The target is adenylate cyclase from a Planctomycetaceae bacterium.

Target sequence: MTRRNVELKARYPDLQAGADIAGGLGSTDADTLVQVDTYFHAADGRLKLREITSRVKGESAELIWYARPDSVAARTSQFHVVPVPRPAPIIDALDAGLGIQVVVRKTRRLFLHENVRIHLDEVEGLGNFLEFEAVLKEGQDEADGYAQLETLQRDFKIHDEAIVGTSYSDLLMAG

Starting binder: DYEEEMKALMRREGFNPEDVEEFIDRIAAEAKEEGKLTSELLMQIYKKFGSNLAIFVYVLTKVLDKAQ

A model of the two together, with the target as the first chain:
């Protein structure tokens, strides 16, 4: 079964204000994560290794491949995720063979609010962001999910002008 | 059992697990002779197994372990 989610990302300079609002809504402060995404040059799609240091779950890493956003494969939600127990030697090998394109480093504070993940992100080189990710439940369609996100957008006082439609990796590469 | 699950995946994808093990041994021996896993050797692994990321990571990990 393919996981279905909708999301909204925005620039959000005052992360503590976001944390205060999340708390006021009764959200669970679930985790703090350090995430390092190393993107490699790939002939097709996007290839990255994600290293996670979770306050709650400890260290983990994954190799992730996904289709480019504008391809037919992306419309069919094609992506592959594989655990990587020993990331350093894999990164070194992939760098030697493919080359590193960009590295995205962030600290993420995770709040859980119903079926929505609220991410308060400090992204090295880009500044502060907030992201909502609603994981759609059975019986919930995308319109229901976007309605949840519109309510949260108002609760967090996010103006439409702050909304960002691109990935952190694309922002870093574009300057 | 992780190893048996990987062998089953290899068979589903049209690989003979013994042939994969021979490939791993050859690439690891070449990497050890070179003193590192070269980009050429990595590309051999990637060309053969890159279409299935789980098999690719398995093979690459085994090569790196054996080449030490």
């Amino acid at each position: 079964m393919t996981r279905r989610n909708v999301e909204l990302k925005a620039r959000y300079p005052d992360l503590q204000a976001g944390a205060d609002i999340a708390g006021g809504l009764g959200s669970t402060d679930a985790d703090t994560l350090v995430q390092v995404d190393t993107y490699f040059h790939a002939a097709d799609g996007r290839l990255k290794l994600r290293e996670i240091t979770s306050r709650v779950k400890g260290e983990s890493a994954e190799l992730i491949w996904y289709a480019r956003p504008d391809s037919v494969a992306a419309r069919t939600s094609q992506f592959h995720v594989v655990p990587v127990p020993r990331p350093a030697p894999i990164i070194d090998a992939l760098d030697a063979g493919l080359g590193i394109q960009v590295v995205v480093r962030k600290t993420r504070r995770l709040f859980l609010h119903e079926n929505v993940r609220i991410h308060l992100d400090e992204v090295e080189g880009l500044g502060n962001f907030l992201e909502f990710e609603a994981v759609l439940k059975e019986g919930q369609d995308e319109a229901d999910g976007y309605a949840q996100l519109e309510t949260l957008q108002r609760d967090f006082k996010i103006h439409d002008e702050a909304i960002v439609g691109t990935s952190y990796s694309d922002l870093l590469m574009a300057g | 059992d992780y190893e048996e699950e990987m062998k089953a995946l290899m068979r589903r994808e049209g690989f003979n697990p013994e042939d994969v093990e021979e490939f791993i041994d050859r690439i690891a021996a070449e990497a050890k002779e070179e003193g590192k896993l070269t980009s050429e050797l990595l590309m051999q692994i990637y060309k053969k197994f890159g279409s299935n990321l789980a098999i690719f990571v398995y093979v690459l990990t085994k090569v790196l372990d054996k080449a030490q």

Everything said here about structure and binding comes from computer predictions rather than measurements.

## Mutant 1: M43Q + T61E

The binder's M43, on helix 3, only grazed the target's G97 and L98, while T61, on helix 4, brushed the target's R86 and I90. Predicted affinity increased, and this mutant became the baseline.

Q43 hydrogen-bonded to the backbone of target G97, probably anchoring helix 3 with an amide that methionine lacks. E61 made only light contacts, though its charge may have suited the nearby R86. Binder S39 also gained a hydrogen bond to the backbone of target A96, and binder L42 reached target A93 and L98.

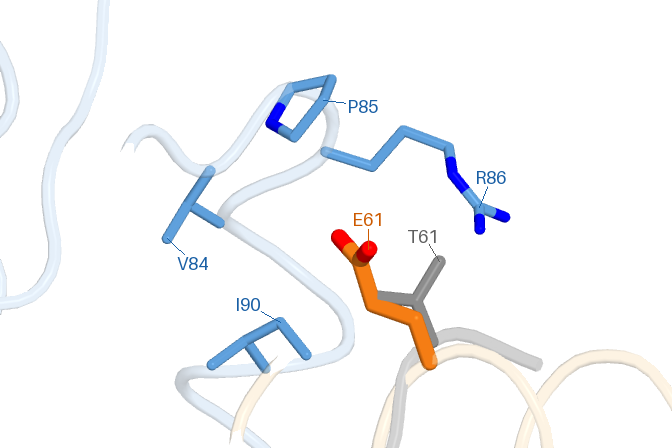
T61E beside target V84, P85, R86 and I90, with the old side chain gray, the new one orange and the target residues blue. Only one of the repeated predictions is pictured each time, with dashes for its possible hydrogen bonds; the discussion ignores those that don't recur across predictions.

## Mutant 2: L42E + L53S

L42, on helix 3, rested against the target's A93, L94, G97 and L98. L53, on helix 4, nestled among the target's strand residues L63, I64, W65, H80 and V82. The swaps were expected to hurt badly.

The binder adopted a different pose, with E42 hydrogen-bonded to target T28 and S53 against target R117. Losing both leucines probably removed the hydrophobic grip on the original site.

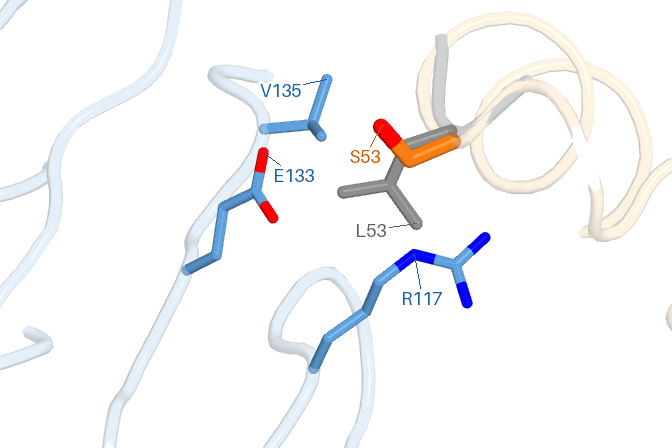
L53S, shown with target R117, E133 and V135.

## Mutant 3: A54T + D65S

On helix 4, A54 skimmed the target's V82, and D65 formed a salt bridge with the target's R86. Predicted affinity decreased sharply, and the binder could not be placed reliably. Serine cannot keep that charge pairing, and threonine suits a helix less well than alanine, so either swap could have been responsible.

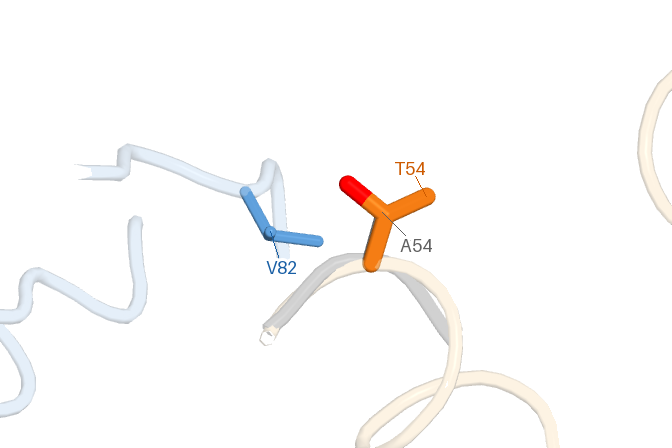
A54T next to target V82.

## Mutant 4: A54S + E61K

A54, at the edge of target V82, changed together with E61, which lay loosely against target V84, P85, R86 and I90. The result was a large decrease in predicted affinity, with no dependable pose. Lysine may have been repelled by R86, although a cost from the serine could not be excluded.

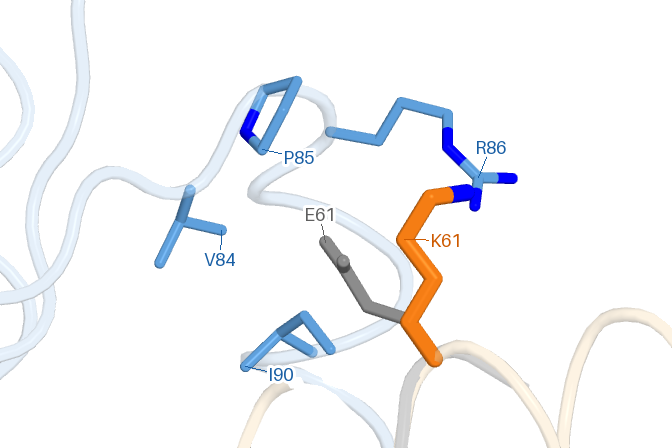
E61K with target V84, P85, R86 and I90.

## Mutant 5: L53K + E61D

Lysine replaced the leucine lying on the target's strands, and the acidic side chain near target R86 was shortened. This pair was expected to hurt considerably. No convincing complex emerged, plausibly because burying a charge among the target's L63, I64 and V82 is costly.

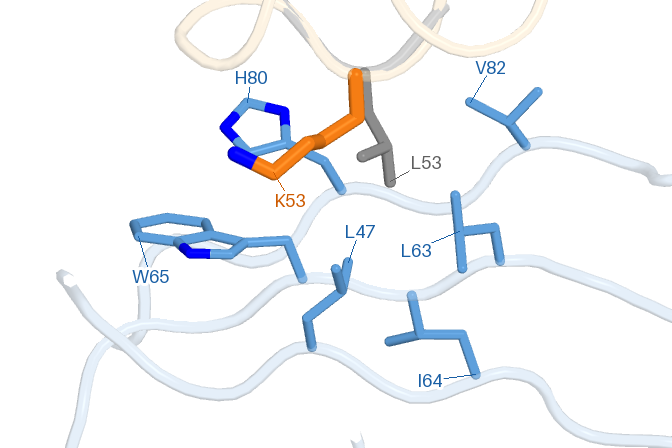
L53K with target L47, L63, I64, W65, H80 and V82.

## Mutant 6: L37H + F56Q

L37, in a binder loop, just reached the target's A93, while F56, on helix 4, leaned on the target's L63 and L94. Predicted affinity fell steeply, and the pose became uncertain. A polar glutamine was probably a poor partner for those leucines, though the loop swap may also have mattered.

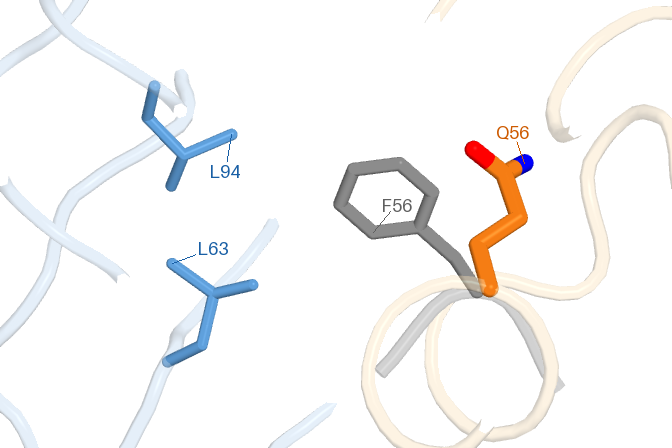
F56Q beside target L63 and L94.

## Mutant 7: L42V + Q44E

Both swaps lay on helix 3, where L42 contacted the target's A93, L94, G97 and L98, and Q44 had no consistent partner on the target. Predicted affinity increased greatly, making this the new baseline.

V42 kept only A93 and G97, but binder Q43 now pressed against target G97, and binder Y46 against target L98. The smaller valine may have let its neighbors settle closer. E44 made no steady contact either, although an indirect contribution remained possible.

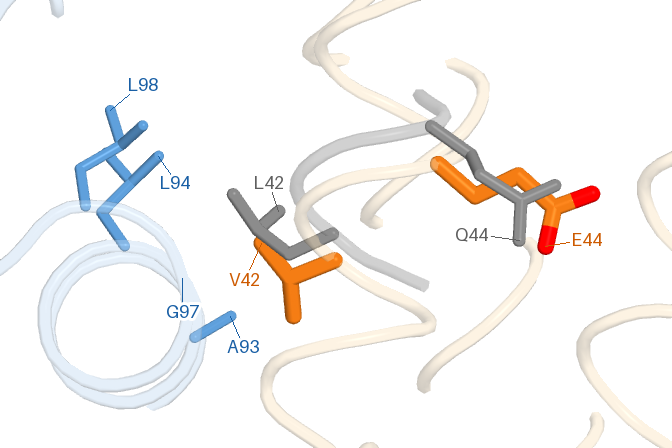
L42V + Q44E with target A93, L94, G97 and L98.

## Mutant 8: S39A + F56L

S39, on helix 3, hydrogen-bonded to the backbone of target A96, and F56 lay against target L63 and L94. Together the swaps were expected to help, and both were carried into the baseline.

The new side chains made only faint contacts, A39 with target A96 and G97, and L56 with target L63. However, binder V57 gained target V84, and binder L60 shifted from target A93 to L94. Trimming side chains may again have improved the surrounding fit, and alanine also favors helices.

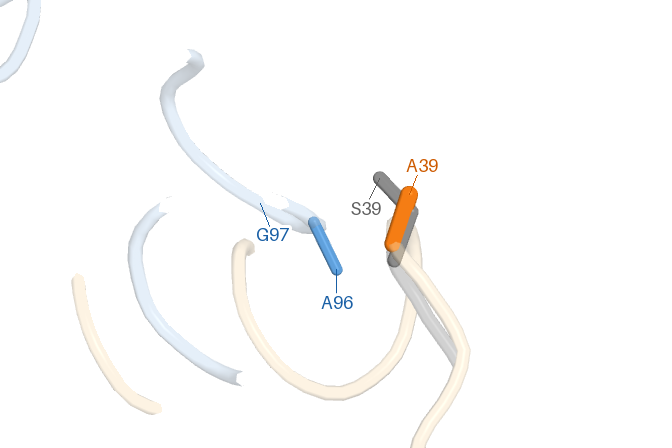
S39A next to target A96 and G97.

## Mutant 9: A39I + L53W

Larger side chains replaced A39, which brushed target A96 and G97, and L53, which sat among target L63, I64, W65, H80 and V82. Predicted affinity dropped markedly.

I39 rested on A96. W53 reached target L47 and kept W65 and H80, but gave up its close fit with L63, I64 and V82. Binder Y46 lost target L47, and binder V57 lost target V84, suggesting that tryptophan was too bulky despite being hydrophobic.

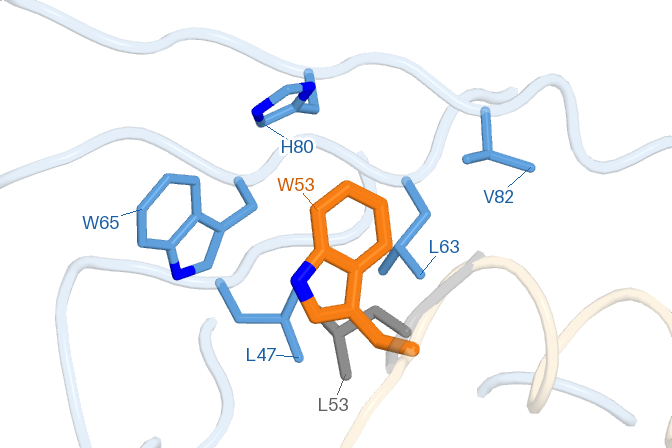
L53W with target L47, L63, W65, H80 and V82.

## Mutant 10: A39W + Q43Y

A39 lay lightly on target A96 and G97, while Q43 both leaned on G97 and hydrogen-bonded to its backbone. Making both aromatic was expected to hurt a great deal.

Neither ring did more than graze the target's helix. The hydrogen bond disappeared, as did the contact between binder V57 and target V84, so the added bulk apparently bought nothing to offset those losses.

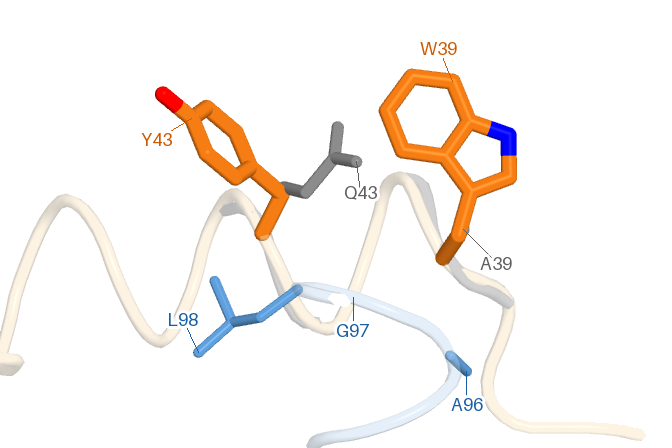
A39W + Q43Y beside target A96, G97 and L98.

## Mutant 11: L56Y + L64E

On helix 4, L56 had a glancing contact with the target's L63, and L64 covered the target's P89. Predicted affinity decreased heavily, leaving no trustworthy pose. Both swaps brought polar groups to nonpolar surfaces, where they would probably have shed water without finding replacement partners.

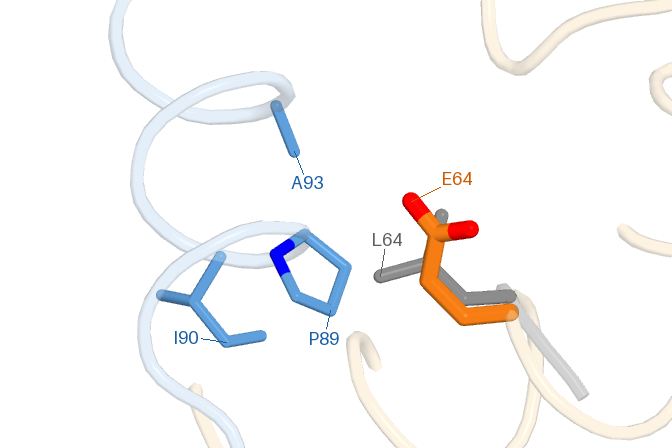
L64E with target P89, I90 and A93.

## Mutant 12: Q43M + L56F

Q43, hydrogen-bonded to target G97, and L56, just touching target L63, returned to their starting identities. A large decrease in predicted affinity followed.

M43 lay against target G97 and L98 without the hydrogen bond, and F56 regained target L63 and L94. Binder L60 slid back from target L94 to A93, and binder Y46 lost target L47. Extra hydrophobic contact seemingly could not make up for the missing bond and the disturbed neighbors.

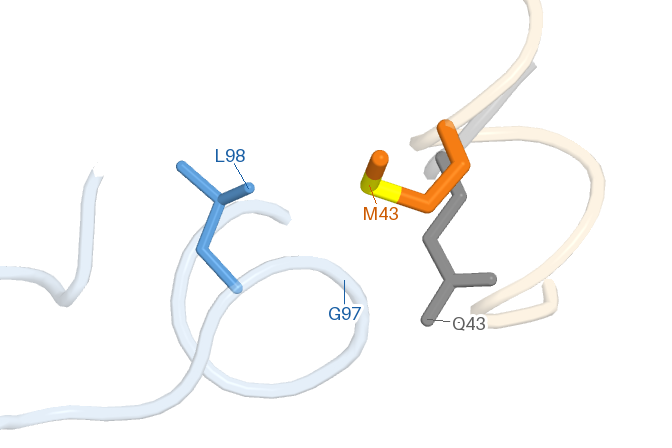
Q43M next to target G97 and L98.

## Mutant 13: A39S + V42F

A39 skimmed the target's A96 and G97, and V42 sat against the target's A93 and G97. These swaps were expected to hurt.

S39 did not recover its earlier hydrogen bond. F42 added target L94 and L98, but binder Q43, Y46 and L60 lost their packing against target G97, L47 and L94, respectively. A large residue at position 42 probably crowded its neighbors, consistent with the earlier gain when valine replaced leucine.

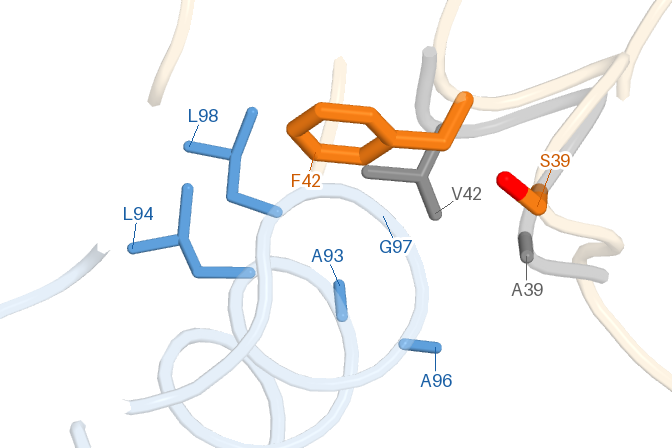
A39S + V42F with target A93, L94, A96, G97 and L98.

## Mutant 14: L53A + L60K

L53 covered the target's strands around L63 and V82, while L60, further along helix 4, met the target's I90 and L94. Predicted affinity plunged, and the binder had no well-defined position. Alanine likely left a gap against the strands, while lysine would have put a charge on a hydrophobic patch.

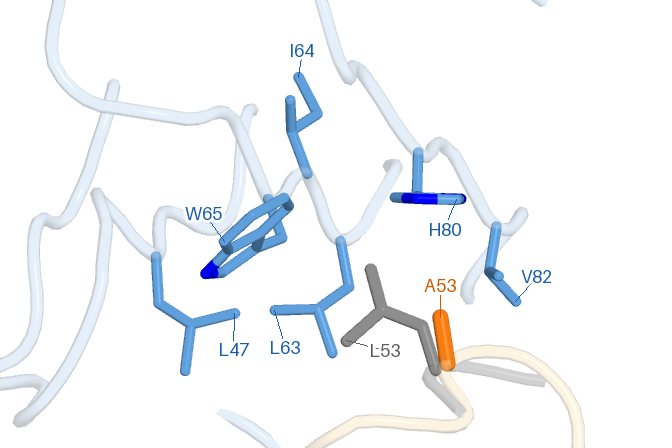
L53A with target L47, L63, I64, W65, H80 and V82.

## Mutant 15: A39L + E61D

Both old residues made only slight contacts, A39 with target A96 and G97, and E61 with target P85, R86 and I90. The combination was expected to hurt substantially.

Yet L39 settled against A96, and D61 formed both a salt bridge and a backbone hydrogen bond with R86. These contacts did not explain the loss.

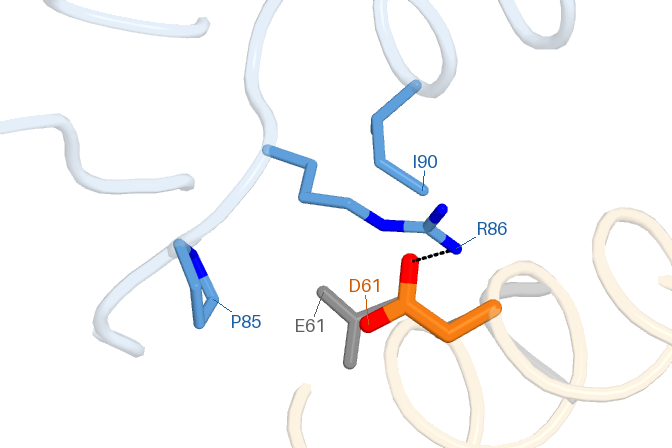
E61D beside target P85, R86 and I90.

## Mutant 16: Y46K + D65R

Y46, on helix 3, spanned the target's L47 and L98, and D65 paired with the target's R86. Predicted affinity decreased steeply, and no reliable pose was found. Lysine was probably a poor substitute for a ring between leucines, and arginine would have turned an attraction to R86 into repulsion.

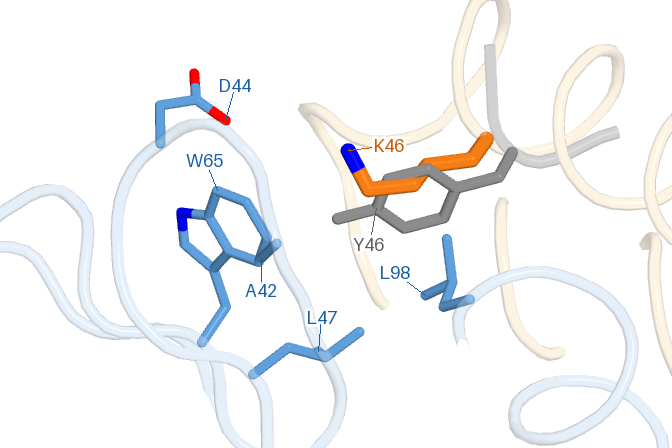
Y46K with target A42, D44, L47, W65 and L98.

## Mutant 17: Y46S + E61P

Serine replaced the tyrosine lying on target L47 and L98, and proline replaced the glutamate near target P85, R86 and I90. The swaps were expected to hurt severely, and the binder's placement was unresolved. Serine was likely too small and polar to cover the leucines, and proline may have disrupted helix 4.

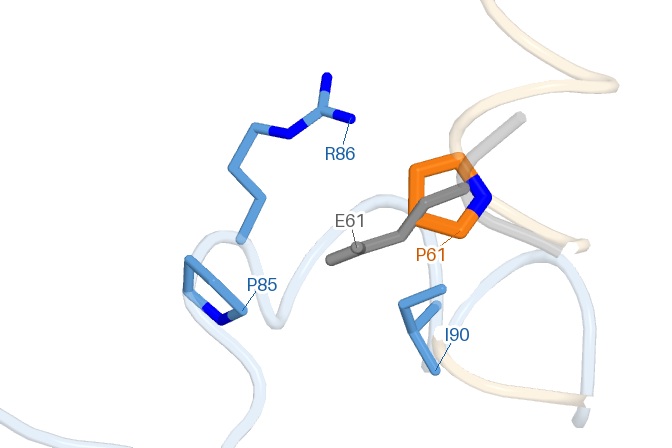
E61P with target P85, R86 and I90.

## What the target wants from a binder

The best design was mutant 8, which carried S39A + L42V + M43Q + Q44E + F56L + T61E and had far higher predicted affinity than the starting binder.

Final sequence: DYEEEMKALMRREGFNPEDVEEFIDRIAAEAKEEGKLTAELVQEIYKKFGSNLAILVYVLEKVLDKAQ

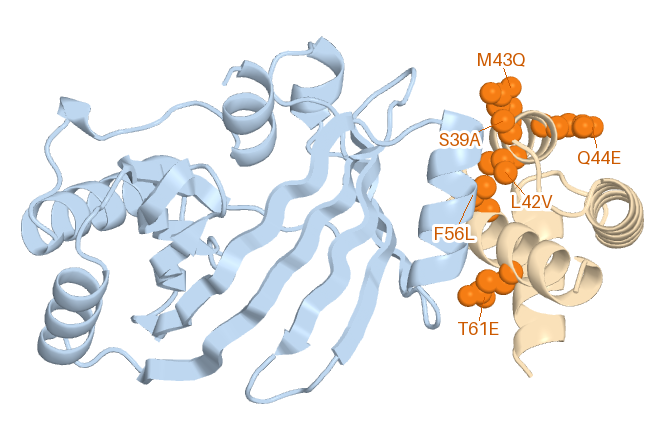
The final complex, with the target pale blue, the binder pale orange and the side chains that differ from the start as orange spheres.

The predictions favor a stripe of medium-sized hydrophobic side chains along binder helix 4. L53 and V57 cover the target's strands around L63 and V82, L60 meets target I90 and L94, and L64 rests on target P89. At the end of the stripe, binder D65 supplies a negative charge for target R86.

On helix 3, they favor a compact V42 against target A93 and G97, a hydrogen-bond donor such as Q43 for the backbone of G97, and an aromatic Y46 across target L47 and L98. Alanine at binder position 39 and leucine at 56 seem to leave room for this fit.

Because the swaps came in pairs, these individual preferences are inferences. Taken together, the predictions argue against polar or charged residues on the hydrophobic face, extra bulk at binder positions 39, 42, 43, 53 and 56, positive charges near target R86, and proline within helix 4.